Target, a putative calcium-binding regucalcin/SMP30 protein from Ixodes: MKVEQAGARRNALGEGPHWDYRSSTLLYVDATTGDIMRFDPLAKTETDVIHLDGEIGNLIPYAEDNRKLMVCMNNGVYKLDLDTGEQTLLAEMFGPDPPLRSRINDGKCDAMGRLWAGNRQVFIDFKTTPGYESLGLPDGMTTDVNDKIWMACFGSGSIIQVDPETAKILNTIKFPTKFTTSCCFGGNNYDVLYVTSASIFSDSPQPADGLLYQVTELGTRGKAAFEFAG

Starting binder, a 117-residue nanobody: EVQLVESGGGLVQTGGSLRLSCTASGSNLRFYSIGWYRQVPGTQYELVAGIFLGVRKEYEDSVKGRFTISRDNAKNTLYLQMNSLKPEDTGMYYCAGLSVSDFETSWGQGTQVTVSS

A model of the two together, with the target as the first chain:
């Protein structure tokens, strides 16, 4: 597996990566600053940056138009036009859930480093599960074509591949930053893992913190992400 | 070292509302993954709602649409607004968090919520 810096932008809290197959670009956010970016892997830079006045939890492109997004921001769900910056409140939420959750959100993480299954059972307790004790916190996750979980381990600077049936760690990828936050599969064959990171969780951020990373030579691939049908 | 103190629990009728508060001292909550947990007698602790790593909010399925978690960093306080309460929401509610710097956990002493029929 080959880890590289994908772009030069340094985010406060990079999150919500989403591969847009129609333009072969990666959408992602800086959740703290309210910025939405479209990263072009060929140009190795963001071709769009849109600032919203709020904290962004998630985004999903519209299936019929990749210039429109559904965005979870603060306590609302908005339609955002990337060309005009127009925001339309679609719904107020009493929580950041469930119209924008991908199917990979069926598992839940808690503040105590435990990953919960949808049956109200603790699936993995990072503090007590053998092999997990030094991994920090479970954060953003996705699945590959073999239904293995790929999960950011915030604080250890890693992404792990996990067998959801056994909790066995199948692979570990280390990064130059401790603050890996989320990941998704992208590239034309879904064989690139894009990894977001944060720079705000240290009083002395390092140059590697807050960058977008890419991982190639994975030996597997992901699946197309959900899009909003309208 | 952070100290967490919960308040706002009490007795309420079915359909009522409560607002829990968790005030932190000794450290800033911005450096914590933090949430509300509850224990119903004879059961394990379960996550009710959390704010993970700044802005990501998660809710247990049975409370979605009824409970809202929020944080006021200026007051170093975490809140849980509980609406449309049901008898099954009865339990001891704890504020608990994990430091992103050393991954040690901190728990409050809890506040009792009792929902009567």
């Amino acid at each position: 597996m080959k880890v590289e810096q994908a772009g030069a932008r340094r985010n406060a809290l990079g999150e919500g990566p989403h591969w847009d197959y129609r333009s072969s670009t990666l959408l992602y956010v800086d959740a703290t600053t309210g910025d939405i970016m479209r990263f072009d892997p060929l140009a190795k830079t963001e071709t769009d940056v849109i600032h919203l006045d709020g904290e962004i939890g998630n985004l999903i492109p519209y299936a019929e138009d990749n210039r429109k997004l559904m965005v979870c921001m603060n306590n609302g769900v908005y339609k955002l036009d990337l060309d005009t910056g127009e925001q339309t409140l679609l719904a107020e939420m009493f929580g950041p859930d469930p119209p924008l959750r991908s199917r990979i959100n069926d598992g839940k993480c808690d503040a105590m480093g435990r990953l919960w299954a949808g049956n109200r059972q603790v699936f993995i307790d990072f503090k007590t599960t053998p092999g997990y004790e030094s991994l920090g916190l479970p954060d953003g996750m996705t699945t590959d074509v073999n239904d293995k979980i790929w999960m950011a381990c915030f604080g250890s600077g890693s992404i792990i591949q996990v067998d959801p049936e056994t909790a066995k760690i199948l692979n570990t990828i280390k990064f130059p930053t401790k603050f890996t936050t989320s990941c998704c599969f992208g590239g034309n064959n879904y064989d690139v893992l894009y990894v977001t990171s944060a720079s705000i969780f240290s009083d002395s951020p390092q140059p590697a913190d807050g960058l977008l990373y890419q991982v190639t030579e994975l030996g597997t691939r992901g699946k197309a992400a959900f899009e909003f049908a309208g | 070292e952070v100290q967490l103190v919960e308040s706002g629990g009490g007795l309420v009728q079915t359909g009522g509302s409560l607002r829990l508060s968790c005030t932190a001292s000794g450290s800033n909550l911005r450096f914590y993954s933090i949430g509300w947990y509850r224990q119903v007698p004879g059961t394990q602790y379960e996550l009710v709602a959390g704010i993970f790593l700044g802005v990501r909010k998660e809710y247990e399925d049975s409370v979605k649409g009824r409970f809202t978690i929020s944080r006021d960093n200026a007051k170093n306080t975490l809140y849980l607004q509980m609406n449309s309460l049901k008898p099954e929401d009865t339990g001891m509610y704890y504020c608990a968090g994990l430091s992103v710097s050393d991954f040690e956990t901190s728990w409050g002493q809890g506040t009792q919520v009792t929902v009567s029929s």

The nanobody starts on a site that mixes nonpolar side chains (target A111, M112, L137, F154 and F201) with charged ones (target E15, K108, R120 and D139). Residues belong to the binder unless marked as the target's, and numbering is sequential along each chain, with no antibody scheme. No experiment stands behind these structures or binding outcomes; all are predictions. Each variant is compared with its parent, the best design so far.

## Variant 1: S33Y

Q: S33 in CDR1 rests against target A111. Is my colleague right that S33Y is predicted to bind more poorly than the parent?

A: Yes, predicted binding is weaker, and the parent stays. No reliable pose emerges, but a tyrosine ring may be too large for this spot.

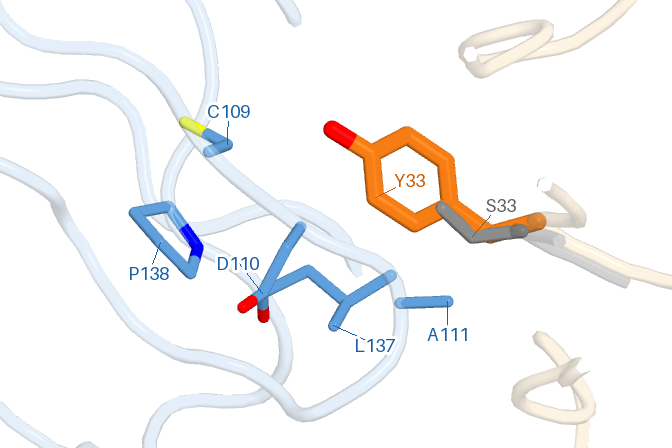
S33Y near target D110, A111 and L137, with the old side chain gray, the new one orange and target residues blue. Throughout, dashed lines are the polar contacts of just the one model drawn; the text follows the consensus of the predictions, so the two can differ.

## Variant 2: S33Y/E58F

Q: S33 touches target A111, and E58 in CDR2 forms a salt bridge with target R101. How does S33Y/E58F fare?

A: It is predicted to fare worse and is dropped. Its placement is uncertain. Phenylalanine cannot keep the salt bridge, but S33Y is already unfavorable alone, so the effect of E58F is unclear.

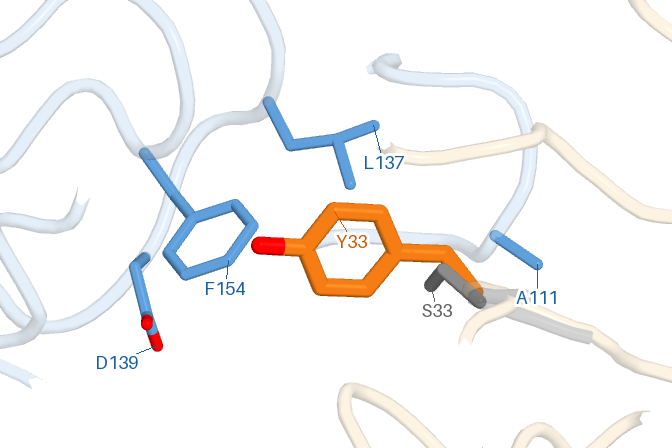
S33Y, with the variant laid onto the earlier design's pose, near target A111, L137, D139 and F154.

## Variant 3: F31K/K57Y/S101L

Q: F31 in CDR1 grazes target I200 and D203, K57 in CDR2 hydrogen-bonds to target N75 and touches target P96, and S101 in CDR3 has no steady partner. Does F31K/K57Y/S101L loosen the binder's hold?

A: No, the predicted hold becomes firmer, and this is the new parent. K31 forms a salt bridge with target D203, Y57 hydrogen-bonds to target E55 while resting on target N75, and L101 reaches target F179. Y59 also gains a hydrogen bond to target N75. Charge pairing and added nonpolar contact may both help, though no substitution is isolated.

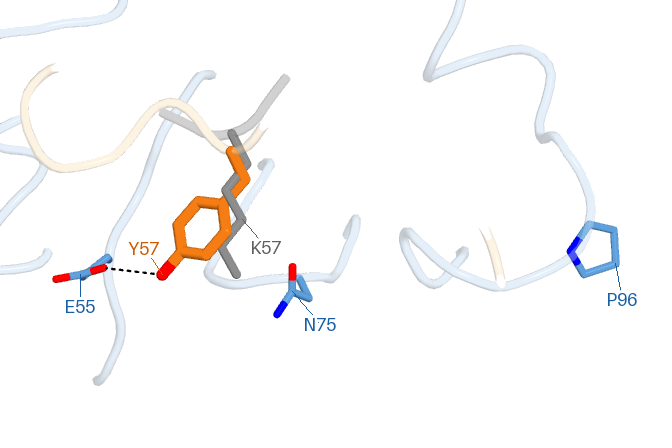
K57Y beside target E55, N75 and P96.

## Variant 4: F52Y

Q: F52 in CDR2 lies against target C109, D110 and A111. Say whether F52Y raises binding.

A: It does in the prediction, and it is carried forward. Y52 contacts target C109, D110, G113 and P138 and hydrogen-bonds to the target P138 backbone, while F103 loses target G155. The hydroxyl probably adds a polar anchor without sacrificing ring packing.

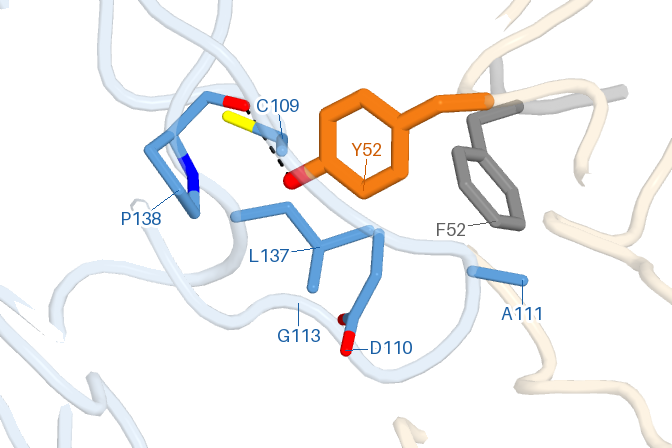
F52Y among target C109, D110, A111, G113 and P138.

## Variant 5: A96V/V100Y

Q: In CDR3, A96 skims target A111 and M112, and V100 sits on target L137, F154 and F201. Does binding survive A96V/V100Y intact?

A: Yes, predicted binding is about the same, so the parent stays. V96 only brushes target M112, and Y100 keeps valine's partners. F103 regains target G155, while E58 loses target K108 and L101 loses target F179. The extra bulk seems to buy little.

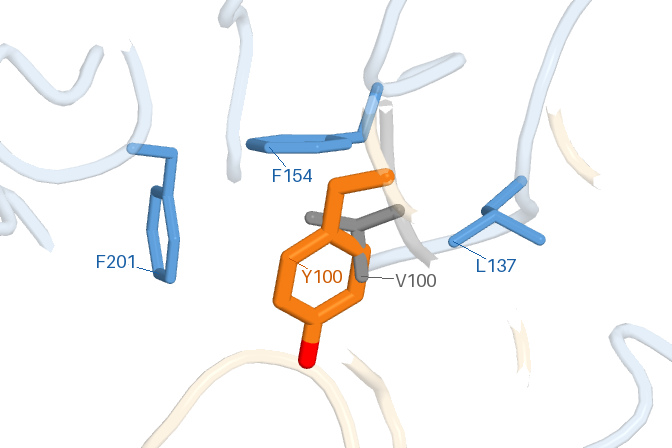
V100Y against target L137, F154 and F201.

## Variant 6: L53W

Q: L53 in CDR2 nestles against target L137, D139 and F154. Frankly, is L53W bad news for binding?

A: Yes, predicted binding suffers badly, and the variant is discarded. It has no dependable pose; tryptophan's double ring plausibly overfills the space.

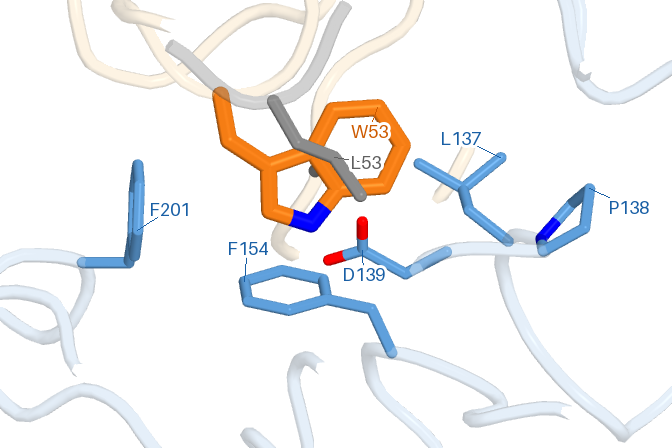
L53W near target L137, D139, F154 and F201.

## Variant 7: S33A/Y59D/A96L

Q: S33 meets target A111, Y59 in CDR2 leans on target F94, and A96 lightly touches target A111 and M112. My colleague expects S33A/Y59D/A96L to bind more poorly. Do you agree?

A: Yes, it is predicted to bind far more poorly, and the parent stands. The complex cannot be placed with confidence. Trading an aromatic ring for a charge beside target F94 could be costly, but either other substitution may contribute.

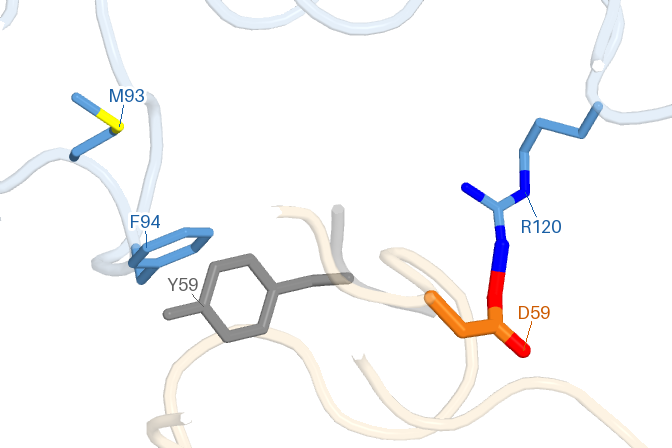
Y59D near target M93, F94 and R120.

## Variant 8: S33N

Q: S33 still contacts target A111. How does S33N fare?

A: It fares better in the prediction and becomes the parent. N33 keeps target A111, and L98 loses target L137, so the contacts do not explain the gain. The position may accept a modest polar side chain while lacking room for tyrosine.

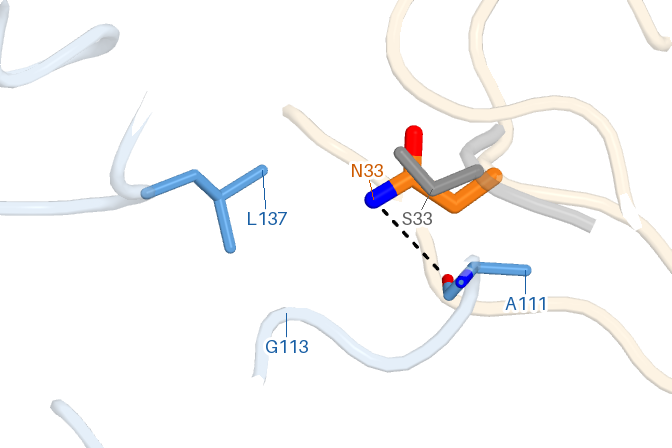
S33N beside target A111, G113 and L137.

## Variant 9: L53F

Q: L53 now rests on target D139 and F154. May I ask whether L53F reduces the binder's hold?

A: Yes, the computed hold is reduced, and the parent is kept. F53 adds target L137, Y57 gains target N75 and L98 gains target A111. However, V55 loses target L13, and the Y52 hydrogen bond moves from the backbone of target P138 to that of target A111. In this parent, the ring may nudge CDR2 into a poorer fit.

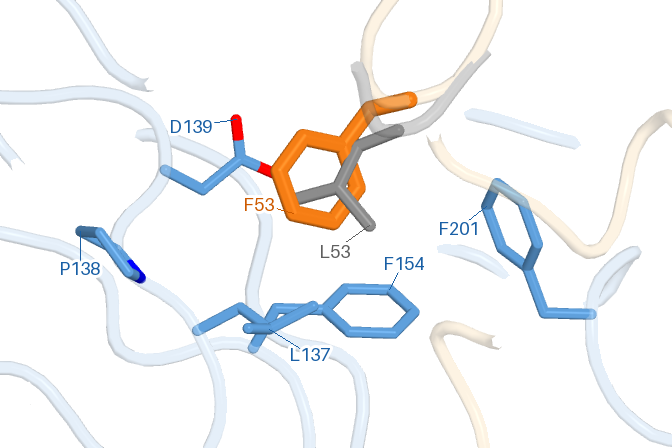
L53F among target L137, P138, D139 and F154.

## Variant 10: R30I/L53F

Q: R30 in CDR1 lies against target I200 and hydrogen-bonds to its backbone, while L53 touches target D139 and F154. Say whether R30I/L53F raises binding.

A: It doesn't; predicted binding falls sharply, with no trustworthy pose, and the pair is dropped. The loss exceeds that of L53F alone, perhaps because isoleucine's side chain cannot replace arginine's hydrogen bond.

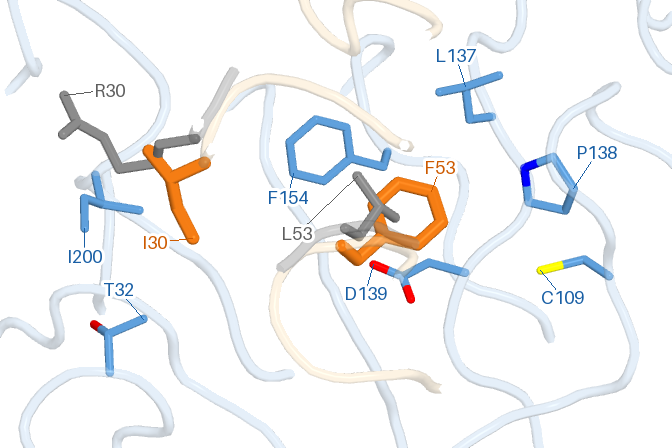
R30I/L53F with target L137, D139, F154 and I200.

## Variant 11: R56Q/Y59F

Q: R56 in CDR2 forms salt bridges with target E15 and D139, and Y59 contacts target F94. Does binding survive R56Q/Y59F intact?

A: No, predicted binding weakens, so the parent remains. Q56 retains only a hydrogen bond to target D139, while F59 still meets target F94. E58 gains a salt bridge with target K108, and Y52 loses target D110. Removing the positive charge between acidic residues is the likelier cause, though Y59F is not ruled out.

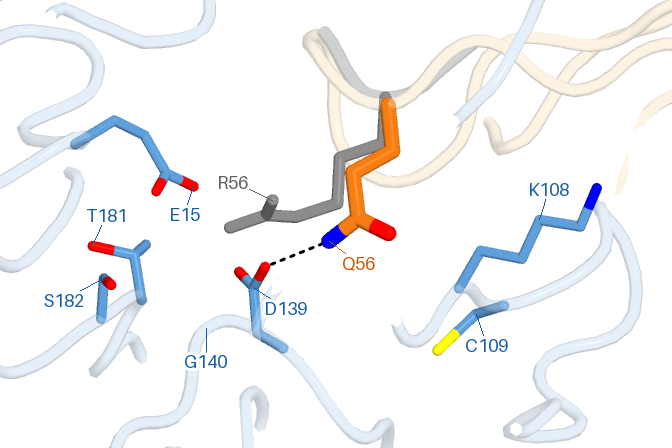
R56Q near target E15, K108 and D139.

## Variant 12: G54L/E58D

Q: In CDR2, G54 makes only glancing contact with target L13, E55 and F201, as E58 does with target C109. Is G54L/E58D bad news?

A: No, good news: predicted binding rises, and both substitutions are kept. L54 fits against target L13, T32, I200 and F201, and D58 forms a salt bridge with target R120. L53 gains target F201, while R30 loses its packing against target I200. Leucine probably fills a largely nonpolar gap, but its share cannot be separated from that of D58.

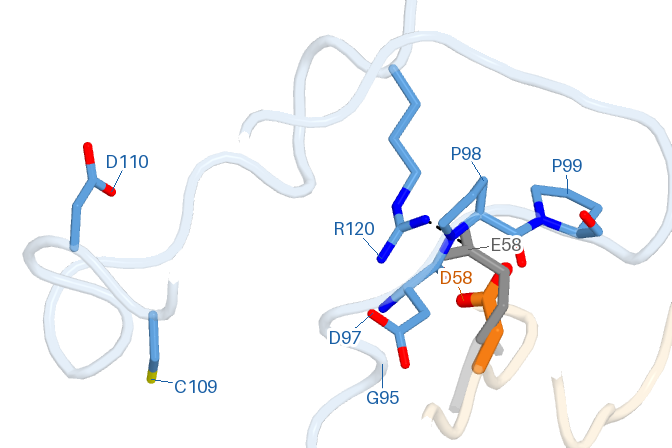
E58D near target C109, D110 and R120.

## Variant 13: Y52H/V55P/L98Y

Q: Y52 hydrogen-bonds to the target P138 backbone, V55 in CDR2 contacts target L13, A31, E55 and G57, and L98 in CDR3 grazes target K127 and L137. Does Y52H/V55P/L98Y bind more poorly, as my colleague suspects?

A: Yes, predicted binding is far weaker, and the parent stays. With no credible pose, the cause is open: proline may distort CDR2, histidine may fall short of the target backbone, or tyrosine may crowd CDR3.

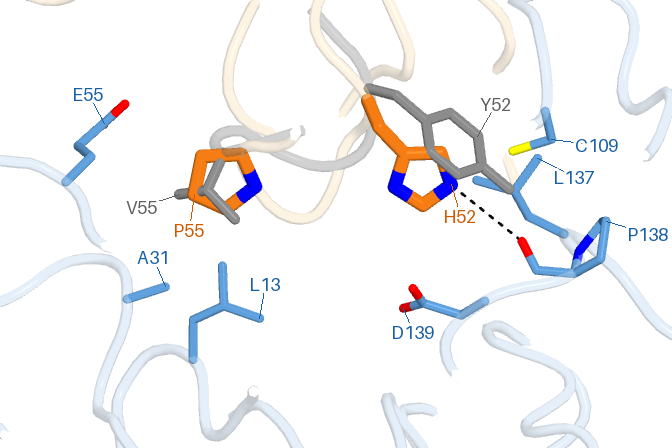
Y52H and V55P with target L13, A31, E55 and P138.

## Variant 14: L53S

Q: L53 now touches target D139, F154 and F201. Briefly, how does L53S fare?

A: It is predicted to fare far worse and is set aside. S53 hydrogen-bonds to target D139 but leaves the aromatic rings, while L98 gains target L137. A polar bond apparently cannot repay the lost hydrophobic packing.

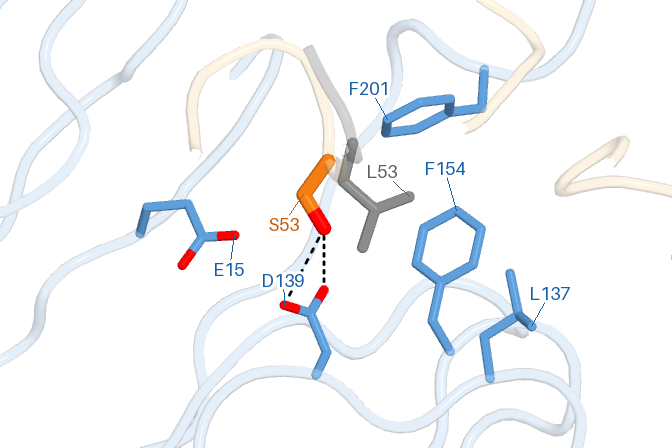
L53S beside target D139, F154 and F201.

## Variant 15: Y57Q/L101I

Q: Y57 now only brushes target E55, N74 and N75, and L101 lies on target F179. Does Y57Q/L101I reduce the hold?

A: Yes, the modelled hold is reduced, and neither substitution is kept. Q57 meets target F94, and I101 shifts from target F179 to target F201. Losing either the tyrosine ring or leucine's reach could be responsible.

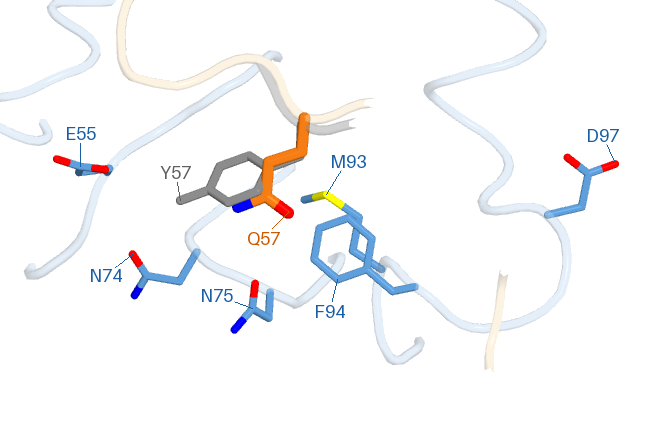
Y57Q near target E55, N74, N75 and F94.

## Variant 16: L53F/F103L

Q: L53 contacts target D139, F154 and F201, and F103 in CDR3 covers target G136 and L137. Say whether L53F/F103L raises binding.

A: It does, by prediction, and this becomes the parent. F53 keeps leucine's partners and adds target L137, which L103 retains and L98 gains. L53F alone is unfavorable in an earlier parent, so the smaller L103, the intervening G54L/E58D, or both may help accommodate the ring. F103L could also supply the gain itself.

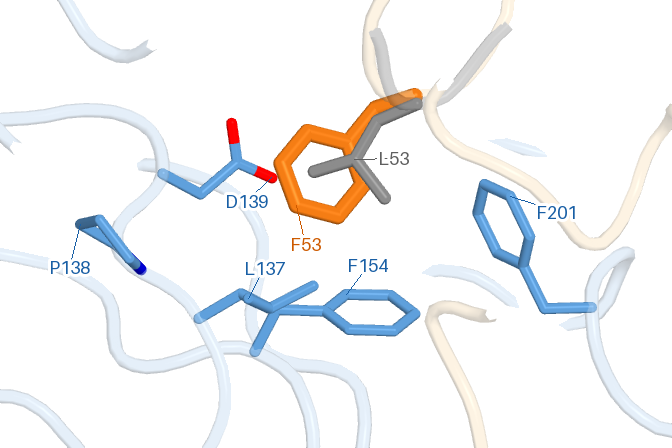
L53F against target L137, D139, F154 and F201.

## Variant 17: L101G

Q: L101 rests on target F179. Does binding survive L101G intact?

A: No, it is predicted to weaken, and leucine stays. G101 has no lasting target contact. The likely cost is lost nonpolar packing, perhaps with a floppier CDR3.

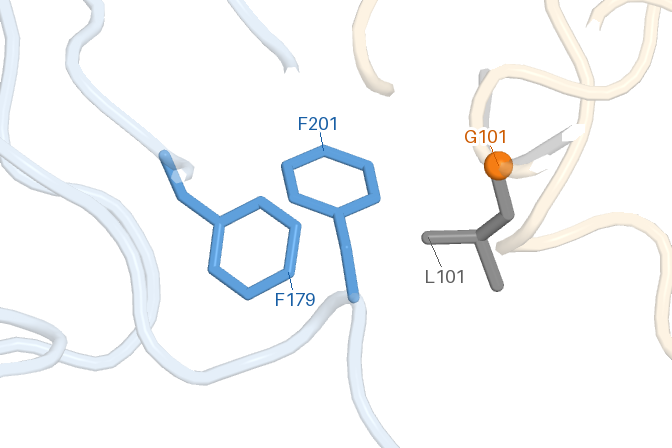
L101G near target F179 and F201.

## What the target wants

The best design overall is variant 16, which has a confidently modelled interface and is predicted to bind far better than the start. It carries F31K/S33N/F52Y/L53F/G54L/K57Y/E58D/S101L/F103L.

Final sequence: EVQLVESGGGLVQTGGSLRLSCTASGSNLRKYNIGWYRQVPGTQYELVAGIYFLVRYDYEDSVKGRFTISRDNAKNTLYLQMNSLKPEDTGMYYCAGLSVLDLETSWGQGTQVTVSS

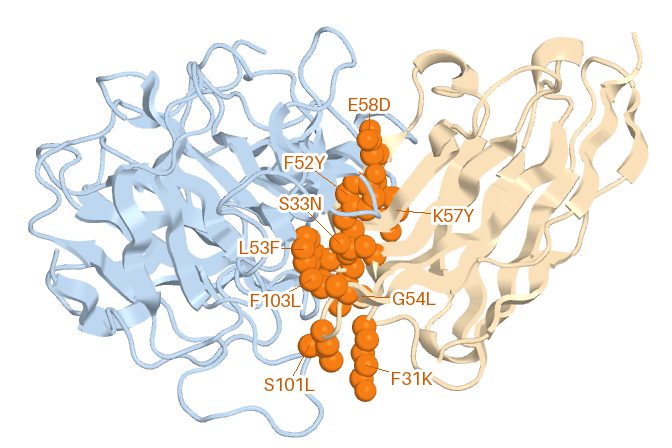
The final complex, with the target pale blue, the binder pale orange and side chains that differ from the start as orange spheres.

The predictions favor a hydrophobic core built around CDR2. F53 and V100 share target L137, F154 and F201, with L98 and L103 also reaching target L137. L54 and V55 cover the area around target L13, and L101 extends to target F179.

Around that core, they favor matched charges and hydrogen bonds: R56 for target E15 and D139, R30 and K31 for target D203, and an acid at 58, which pairs with target K108 in the final model. Tyrosine suits 52, where it can bond to the target backbone, and asparagine suits 33. Y57 and Y59 lie against target N75 and F94.

The predictions disfavor tyrosine at 33, glycine at 101, and tryptophan or serine at 53, where leucine fits and phenylalanine succeeds only alongside other changes. Combined substitutions also caution, less directly, against removing R30 or R56, or placing proline at 55 or aspartate at 59.